# Minibinder variants against a putative pre-16S rRNA nuclease

The binder covered a mostly helical surface of a putative pre-16S rRNA nuclease from Bacteroidales. Nonpolar side chains filled the middle of this surface, charged ones lined its rim, and a loop leading into a short strand formed one edge. The binder, a 77-residue miniprotein, met it with helix 1, helix 2 and an N-terminal loop. All structures and outcomes here were computed, so laboratory measurements might tell a different story.

Target sequence: MGRIVALDIGRKRTGVAATDILRITPNGLGYQPTGSVADWLKAYAEWEPVDLIVIGKPTQVDGSDSESVKYIEPVVNRLQKILPDIEIVRHDERFTTVLAHRAMIEGGLSKMKRREKGLADEVSAVIILQGFMESRFYQEKYR

Starting binder: QHPPNRDERQLLTVLSIFYIFVRAVRRSRERGEIGEEQFRRELGEAERALNAILEEMIEKGYATEEQAERIRRAVFQ

The predicted pose of the binder on its target:
């Protein structure tokens, strides 16, 4: 059984999270420069079995699309070229759990992100991965 | 192995998020970006926030005290 990898793709940085091989825990893996994240993932996949890539579909809470779509499509195109056998799924981010949002706010994310590059991106990737794993689509197709 | 139910998945996500936060604070201290007083303050803030969330989950029946203690230990070990 291969891991599921989630990417929170942004302008400069992409947050990364992956499951264990039993798909129980959404673990943060830091961040990568967006310009090279696809190549990083190809190298990662050479050592860790990866079955699925989940990419956040960045829709704001009010349902509007975000401008980060410009940064997502080139990464998706690159991934399709260099990892053609790994399925890519887009996950709607609008419905992140209340507890995850509360953890970010109360845990001090805003203070720490000024000091730690990629922290917000990594946490967002964990949340994307957890939300995908709770989805009916995942539960019915990949479990 | 039994796949986690919705409540267990929420606990594991809370664990993962706070693990990232504590790791970030520890890295900042190791790199000399913050001093000992700020390190203790930021760890204390993270601990209080985690405890508040875990207490709410216990109150709502989403977690047991034993599960909450396991999460605390895993985050702050």
């Amino acid at each position: 059984m291969g891991r599921i990898v989630a990417l929170d793709i942004g302008r400069k940085r992409t947050g990364v999270a992956a499951t264990d091989i039993l798909r129980i825990t959404p673990n943060g893996l830091g961040y990568q420069p967006t310009g090279s994240v696809a190549d990083w993932l190809k190298a990662y996949a050479e050592w860790e079995p990866v079955d699925l890539i989940v990419i956040g579909k960045p829709t704001q809470v009010d349902g509007s699309d975000s401008e980060s779509v410009k940064y997502i499509e080139p990464v998706v195109n690159r991934l399709q070229k260099i990892l053609p056998d790994i399925e890519i799924v887009r996950h709607d981010e609008r419905f992140t759990t209340v507890l995850a949002h509360r953890a970010m706010i109360e845990g001090g994310l805003s203070k720490m992100k000024r000091r730690e590059k990629g922290l917000a991106d990594e946490v967002s990737a964990v949340i994307i991965l957890q939300g995908f794993m709770e989805s009916r689509f995942y539960q019915e197709k990949y479990r | 192995q039994h796949p986690p139910n919705r409540d267990e998945r929420q606990l594991l996500t809370v664990l993962s998020i706070f693990y990232i936060f504590v790791r970030a604070v520890r890295r900042s201290r190791e790199r000399g970006e913050i001093g000992e007083e700020q390190f203790r303050r930021e760890l204390g803030e993270a601990e209080r926030a985690l405890n508040a969330i875990l207490e709410e989950m216990i109150e709502k029946g989403y977690a047991t005290e034993e599960q909450a203690e396991r999460i605390r230990r895993a985050v702050f070990q």

Each trial edited the baseline, meaning the best binder up to that point, and was compared with it.

## Helix 1 and the flanking loops

Trial 1 made the edit R9L, early in helix 1, and gave a large predicted gain. The arginine had rested against target E134 but also lay near the positive charge of target R143. Leucine kept the E134 contact and added target P26, Q130 and M133. Removing a repulsion while covering nonpolar proline and methionine surface probably explained the gain. R9L entered the baseline.

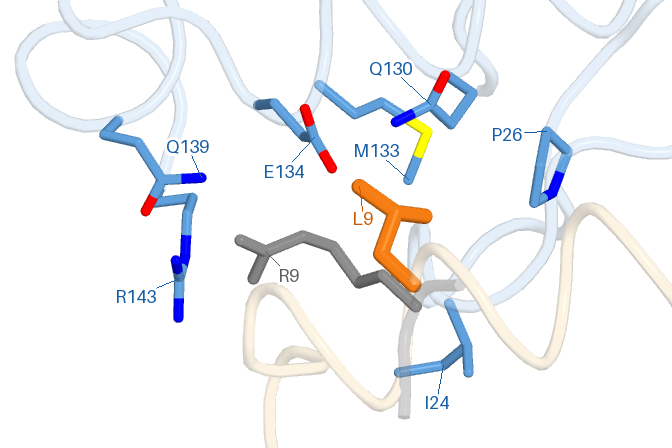
R9L, with the old side chain in gray, the new one in orange and target residues, including P26, Q130, M133, E134 and R143, in blue. These views use one predicted model apiece and draw its polar contacts as dashes; the text follows the consensus of the predictions, so the two can differ.

In trial 2, Q1N/V25F was inferior by the score and was dropped. At the N-terminus, asparagine settled against target L22, which glutamine had only grazed. In helix 1, phenylalanine met target M112 just as valine had, while binder F21 lost target A103 and binder S28 stopped packing against target R115. The larger ring may have displaced its neighbours, although neither edit was tested alone.

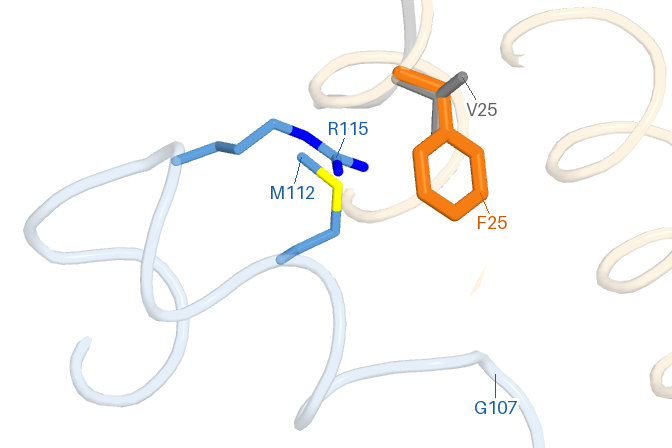
V25F beside target G107, M112 and R115.

Trial 3 combined two helix 1 edits, R6S/T13I, and was predicted to be severely damaging. Binder R6 had formed a salt bridge with target E134, and binder T13 had lain against target Q130. The variant could not be placed reliably on the target, so there were no new contacts to interpret, and this trial could not divide the blame between the edits.

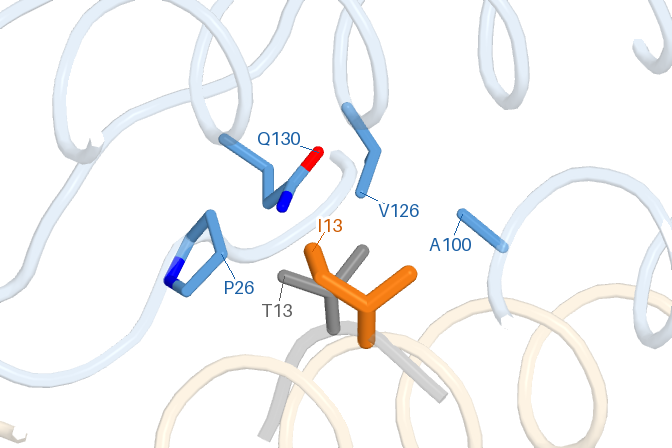
T13I with target P26, A100, V126 and Q130.

P3E/Q38Y, in trial 4, brought a large predicted loss and was discarded. In the N-terminal loop, glutamate kept proline's contact with target R143 and added a salt bridge to it. In helix 2, tyrosine packed and hydrogen-bonded with target R115, which glutamine had hardly reached. However, binder S28 lost those same interactions with R115, and binder F21 lost target A103. Tyrosine may have competed with the serine for its partner, but the paired edits left the cause uncertain.

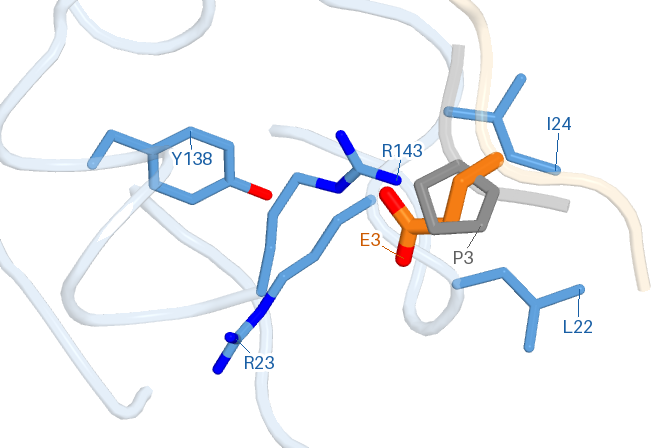
P3E near target L22, R23, I24, Y138 and R143.

With Y19K in trial 5, the binder was predicted to bind more tightly. Neither side chain at this helix 1 position made a lasting contact with the target. Nearby, binder R23 gained a salt bridge to target E116, and binder F21 exchanged target A103 and M104 for L119. The contacts offered no direct explanation, so the benefit may have been indirect. Y19K joined R9L in the baseline.

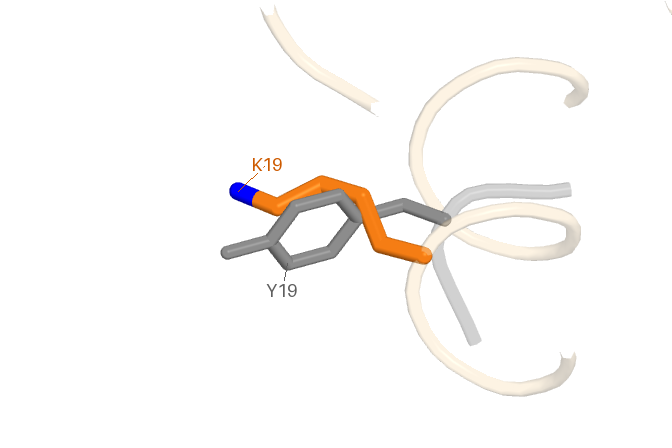
Y19K, with no target residue near enough to be drawn.

Trial 6 introduced I34L in the loop after helix 1, and the edit was predicted to be tolerated. Leucine leaned on target R115, which isoleucine had only brushed. Closer contact with a flexible, charged side chain apparently counted for little, and the baseline was unchanged.

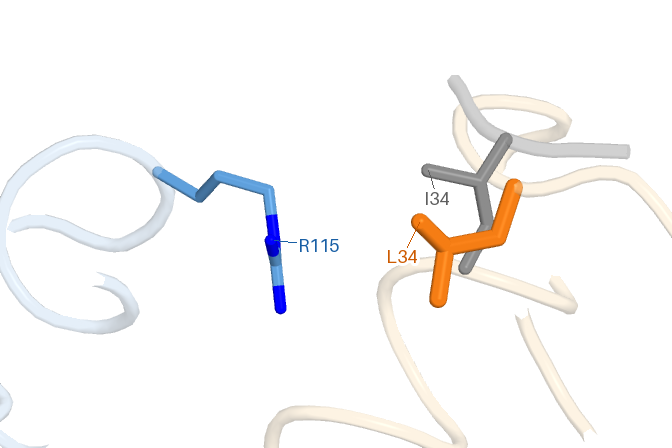
I34L next to target R115.

I34Y, at the same position in trial 7, was level with the baseline by the score and was not kept. Tyrosine also rested against target R115, while binder R31 replaced binder R23 as a salt-bridge partner of target E116. This loop position seemed to accept aliphatic and aromatic side chains about equally.

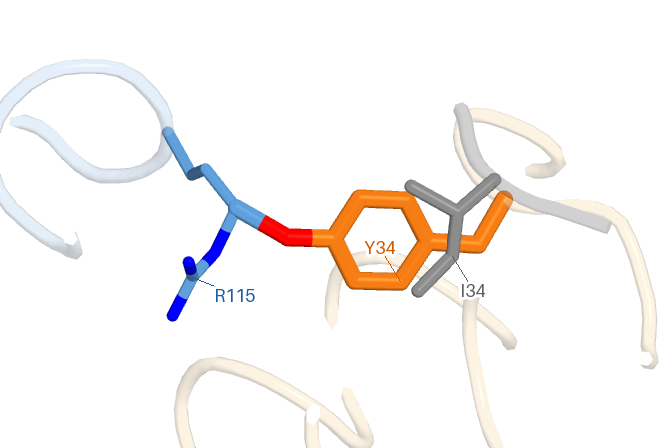
I34Y next to target R115.

## The nonpolar centre and its charged rim

Trial 8 made T13I alone, and the binder was predicted to bind far more weakly. Threonine had touched target L99 and Q130, whereas isoleucine touched target A100, V126 and Q130. Further up helix 1, binder R6 lost its salt bridge to target E134 and binder L9 lost target P26. The bulkier side chain may have wedged this end of the helix out of position. The edit was rejected, and it could have been enough to explain the loss in trial 3.

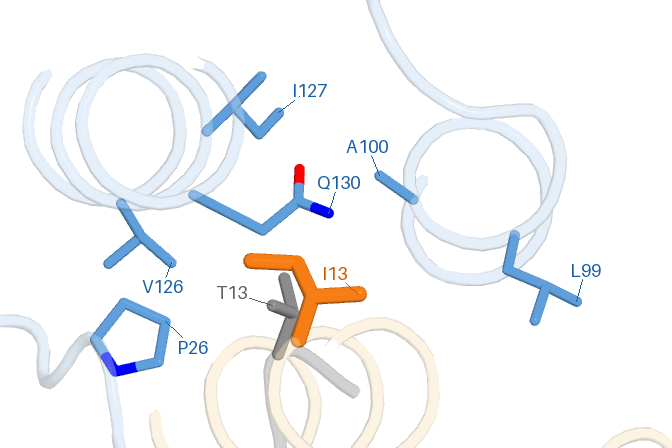
T13I among target P26, L99, A100, V126, I127 and Q130.

In trial 9, F21L in helix 1 was predicted to be neutral. Phenylalanine had covered target G108, L109, M112 and L119, while leucine covered target G107, L109 and M112, and binder A24 picked up L119. A smaller hydrophobic side chain thus appeared sufficient for this nonpolar patch. The baseline retained F21.

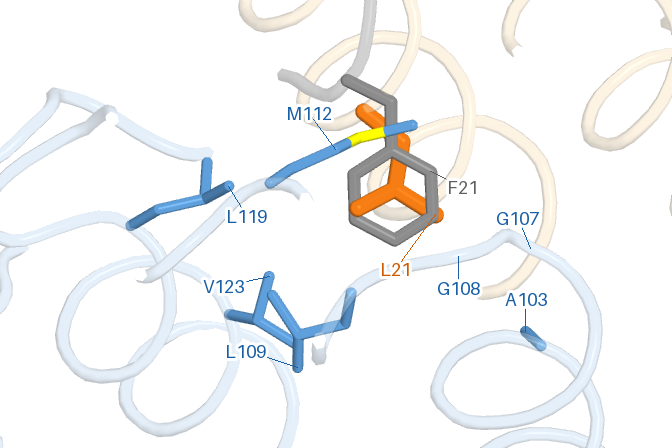
F21L facing target G107, G108, L109, M112 and L119.

Trial 10 reversed two charges on helix 2 with E42R/E56K, and the result was far inferior by the score. Binder E42 had formed a salt bridge with target R115, so arginine there replaced an attraction with neighbouring positive charges. At position 56, a hydrogen bond to target H101 gave way to packing against target M104. Binder R6, R23 and R27 also lost their salt bridges. Repulsion from R115 was a plausible cause, though it was not isolated, and both glutamates stayed.

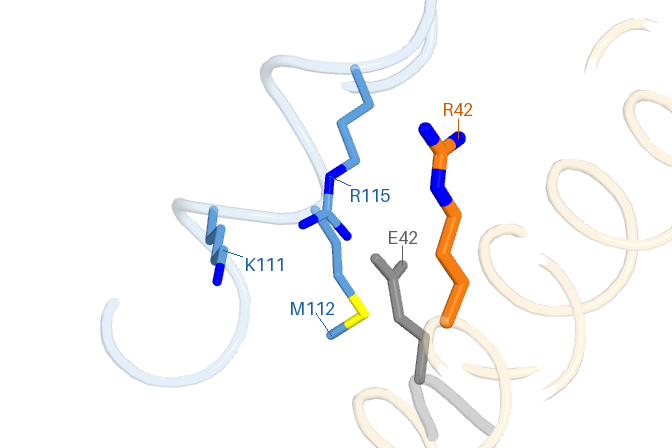
E42R alongside target K111, M112 and R115.

R27H, late in helix 1, produced no clear predicted gain or loss in trial 11 and was not adopted. A salt bridge to target E116 became a hydrogen bond, and binder R31 formed its own salt bridge to that glutamate. With several arginines within reach of E116, one could probably stand in for another.

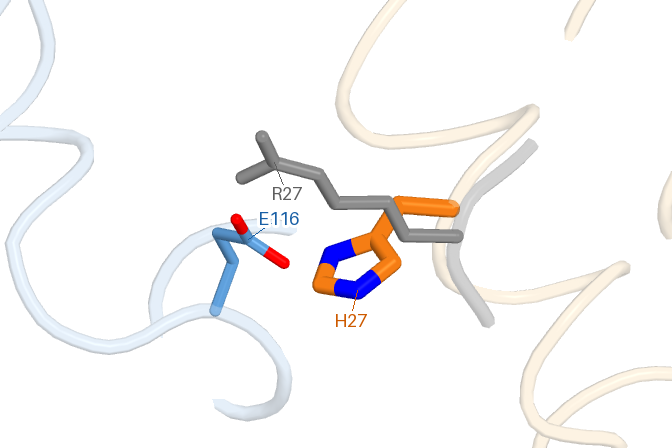
R27H beside target E116.

Trial 12 placed Q10F early in helix 1, where it was predicted to be damaging. Glutamine had lain against target L99 and hydrogen-bonded to target E134. Phenylalanine, whose ring cannot make that bond, contacted target H101 instead, and further along binder V25 lost target M112. The missing polar contact or a shift of the helix may have outweighed the new packing. Q10 remained in the baseline.

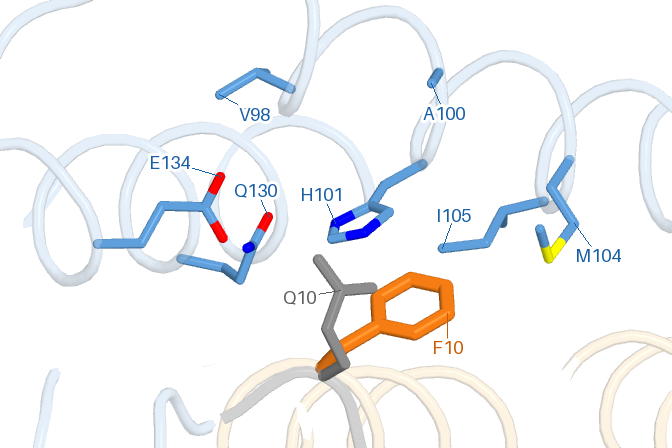
Q10F with nearby target residues, including H101, M104, Q130 and E134.

For F21W in trial 13, the outcome was a predicted loss, and the edit was set aside. Tryptophan kept target G108, L109 and M112 but gave up L119, while binder F18 and I53 gained target I105. Leucine had also given up L119 without penalty, so that contact was an unlikely explanation. More probably the larger indole fitted the patch poorly and altered how the helices sat.

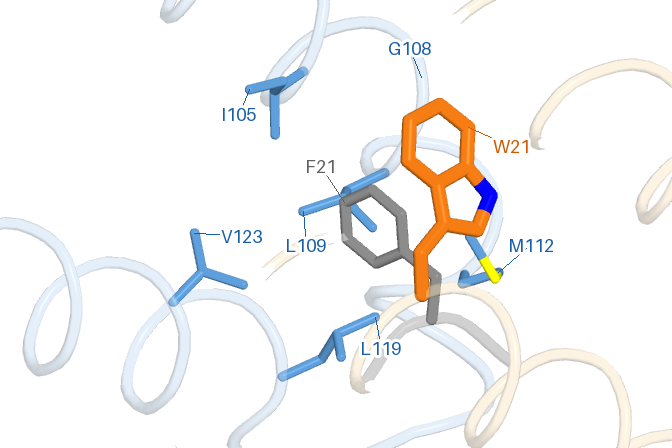
F21W against target I105, G108, L109, M112, L119 and V123.

## The N-terminal loop and helix 2

Trial 14 tested H2F in the N-terminal loop, an edit predicted to be tolerated. Phenylalanine lay against target I24, which histidine had scarcely met. The nonpolar pairing was chemically reasonable but perhaps worth little so near a mobile chain end, and it was not carried forward.

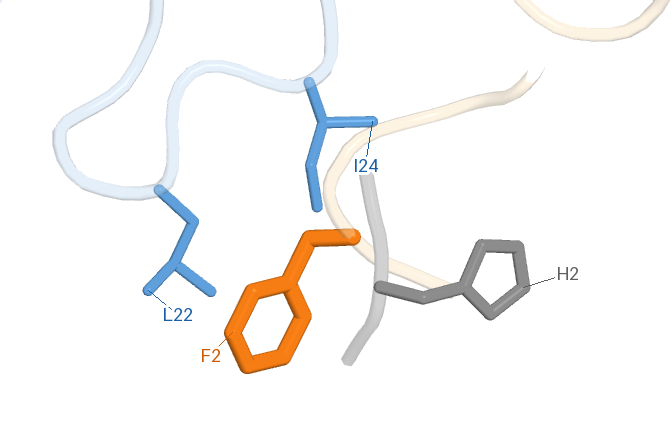
H2F near target L22 and I24.

In trial 15, the helix 2 pair A46L/M57R was predicted to be advantageous. Alanine had made no consistent target contact, whereas leucine reached target G107 and M112, beside the patch covered by binder F21. Arginine at position 57 lay against target L99, while methionine had touched target H101. In helix 1, binder V14 gained target L99 and A103, and F21 regained target M104. Leucine may have filled a gap over nonpolar surface, but neither edit could be credited alone. Both entered the baseline.

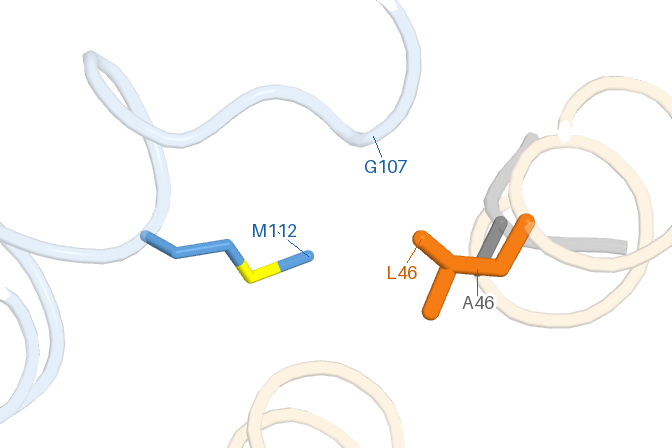
A46L with target G107 and M112.

P3F, in trial 16, left predicted binding about where it was. Phenylalanine contacted target R143 as proline had, and binder Q1 gained a hydrogen bond to the backbone of target L22. Extra contact from the N-terminal loop again seemed to add little, and the baseline kept its proline.

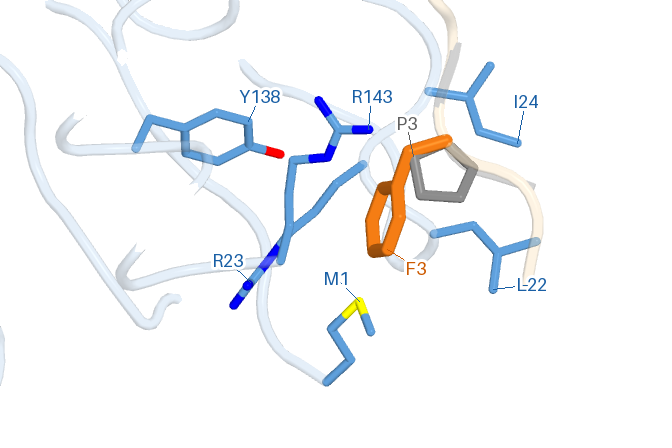
P3F among target residues including L22, I24, Y138 and R143.

Trial 17 made E55R/E56L in helix 2, which was neither superior nor inferior by the score. Position 55 had no stable target partner before or after. At position 56, a salt bridge to target R102 was replaced by leucine packing against target H101. Binder Q10 gained contacts with target L99 and E134, while binder V14 lost target L99 and A103. These exchanges may have cancelled out, and the pair was not kept.

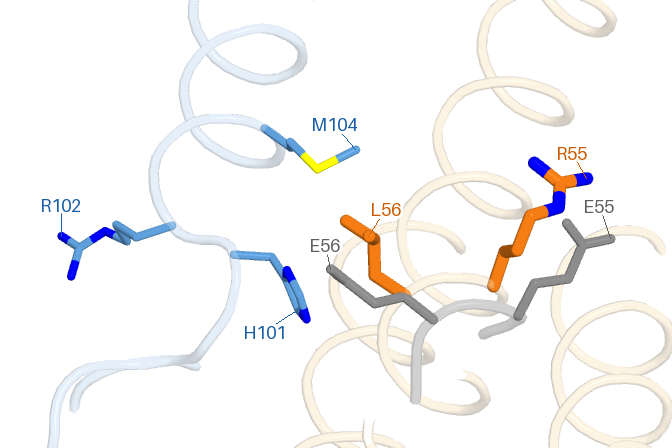
E55R and E56L with target H101, R102 and M104.

In trial 18, H2Y was predicted to be neutral and left the baseline as it stood. Histidine had only skimmed target I24, and tyrosine found no persistent partner. As with H2F, the result suggested that this N-terminal position contributed little.

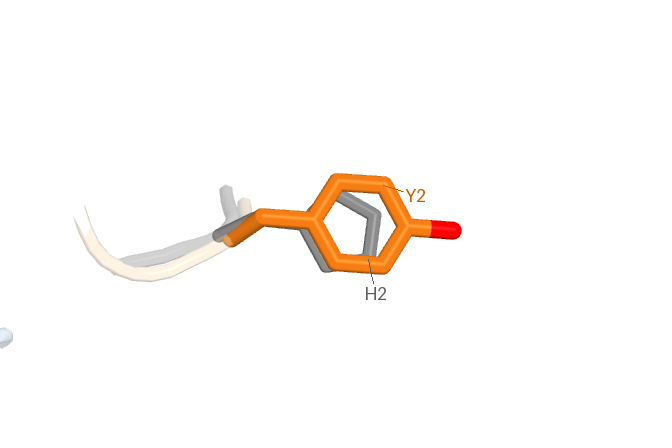
H2Y, with no target residue close enough to be shown.

## The whole interface

The best design overall carried R9L/Y19K/A46L/M57R. It was far superior to the starting binder by the score, and its interface was modelled with confidence.

Final binder: QHPPNRDELQLLTVLSIFKIFVRAVRRSRERGEIGEEQFRRELGELERALNAILEERIEKGYATEEQAERIRRAVFQ

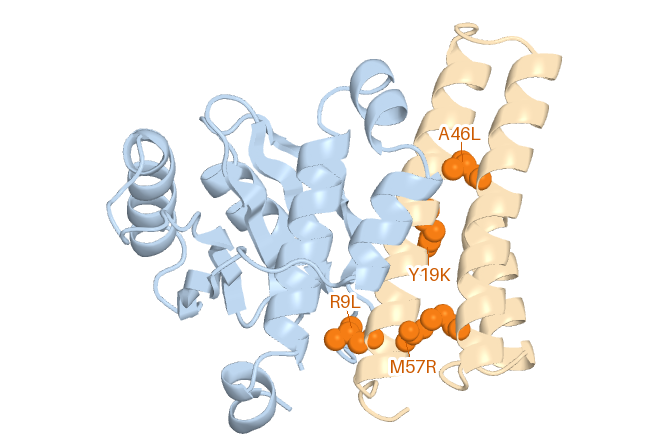
The final complex, with the target in pale blue, the binder in pale orange and the side chains that differ from the start as orange spheres.

The predictions favored a hydrophobic stripe along helix 1, with binder V14, I17, F18, I20, F21 and V25 covering the target surface around A103, M112, L119 and V123. Leucine was strongly preferred to arginine at binder position 9, next to target P26 and M133. Position 21 accepted phenylalanine or leucine, and position 13 did much better with small, polar threonine than with isoleucine. Binder L46 and R57 were favored as a pair, and lysine was preferred to tyrosine at position 19 despite having no regular target partner.

Around that stripe, the favored design matched the target's polar groups. Binder R23 and R27 faced the acidic patch of target E116 and E122, binder E42 paired with target K111 and R115, and binder S16 hydrogen-bonded to the backbone of target P26. Single edits at binder positions 2, 3, 27 and 34 made little difference.

The predictions argued against extra bulk at several helix 1 positions already facing the target, as in Q10F, T13I and F21W. They also disfavored the pairs Q1N/V25F and P3E/Q38Y, and the double charge reversal E42R/E56K. Overall, they favored moderately sized nonpolar side chains over the target's nonpolar patches, with no positive charge placed close to target R115 or R143.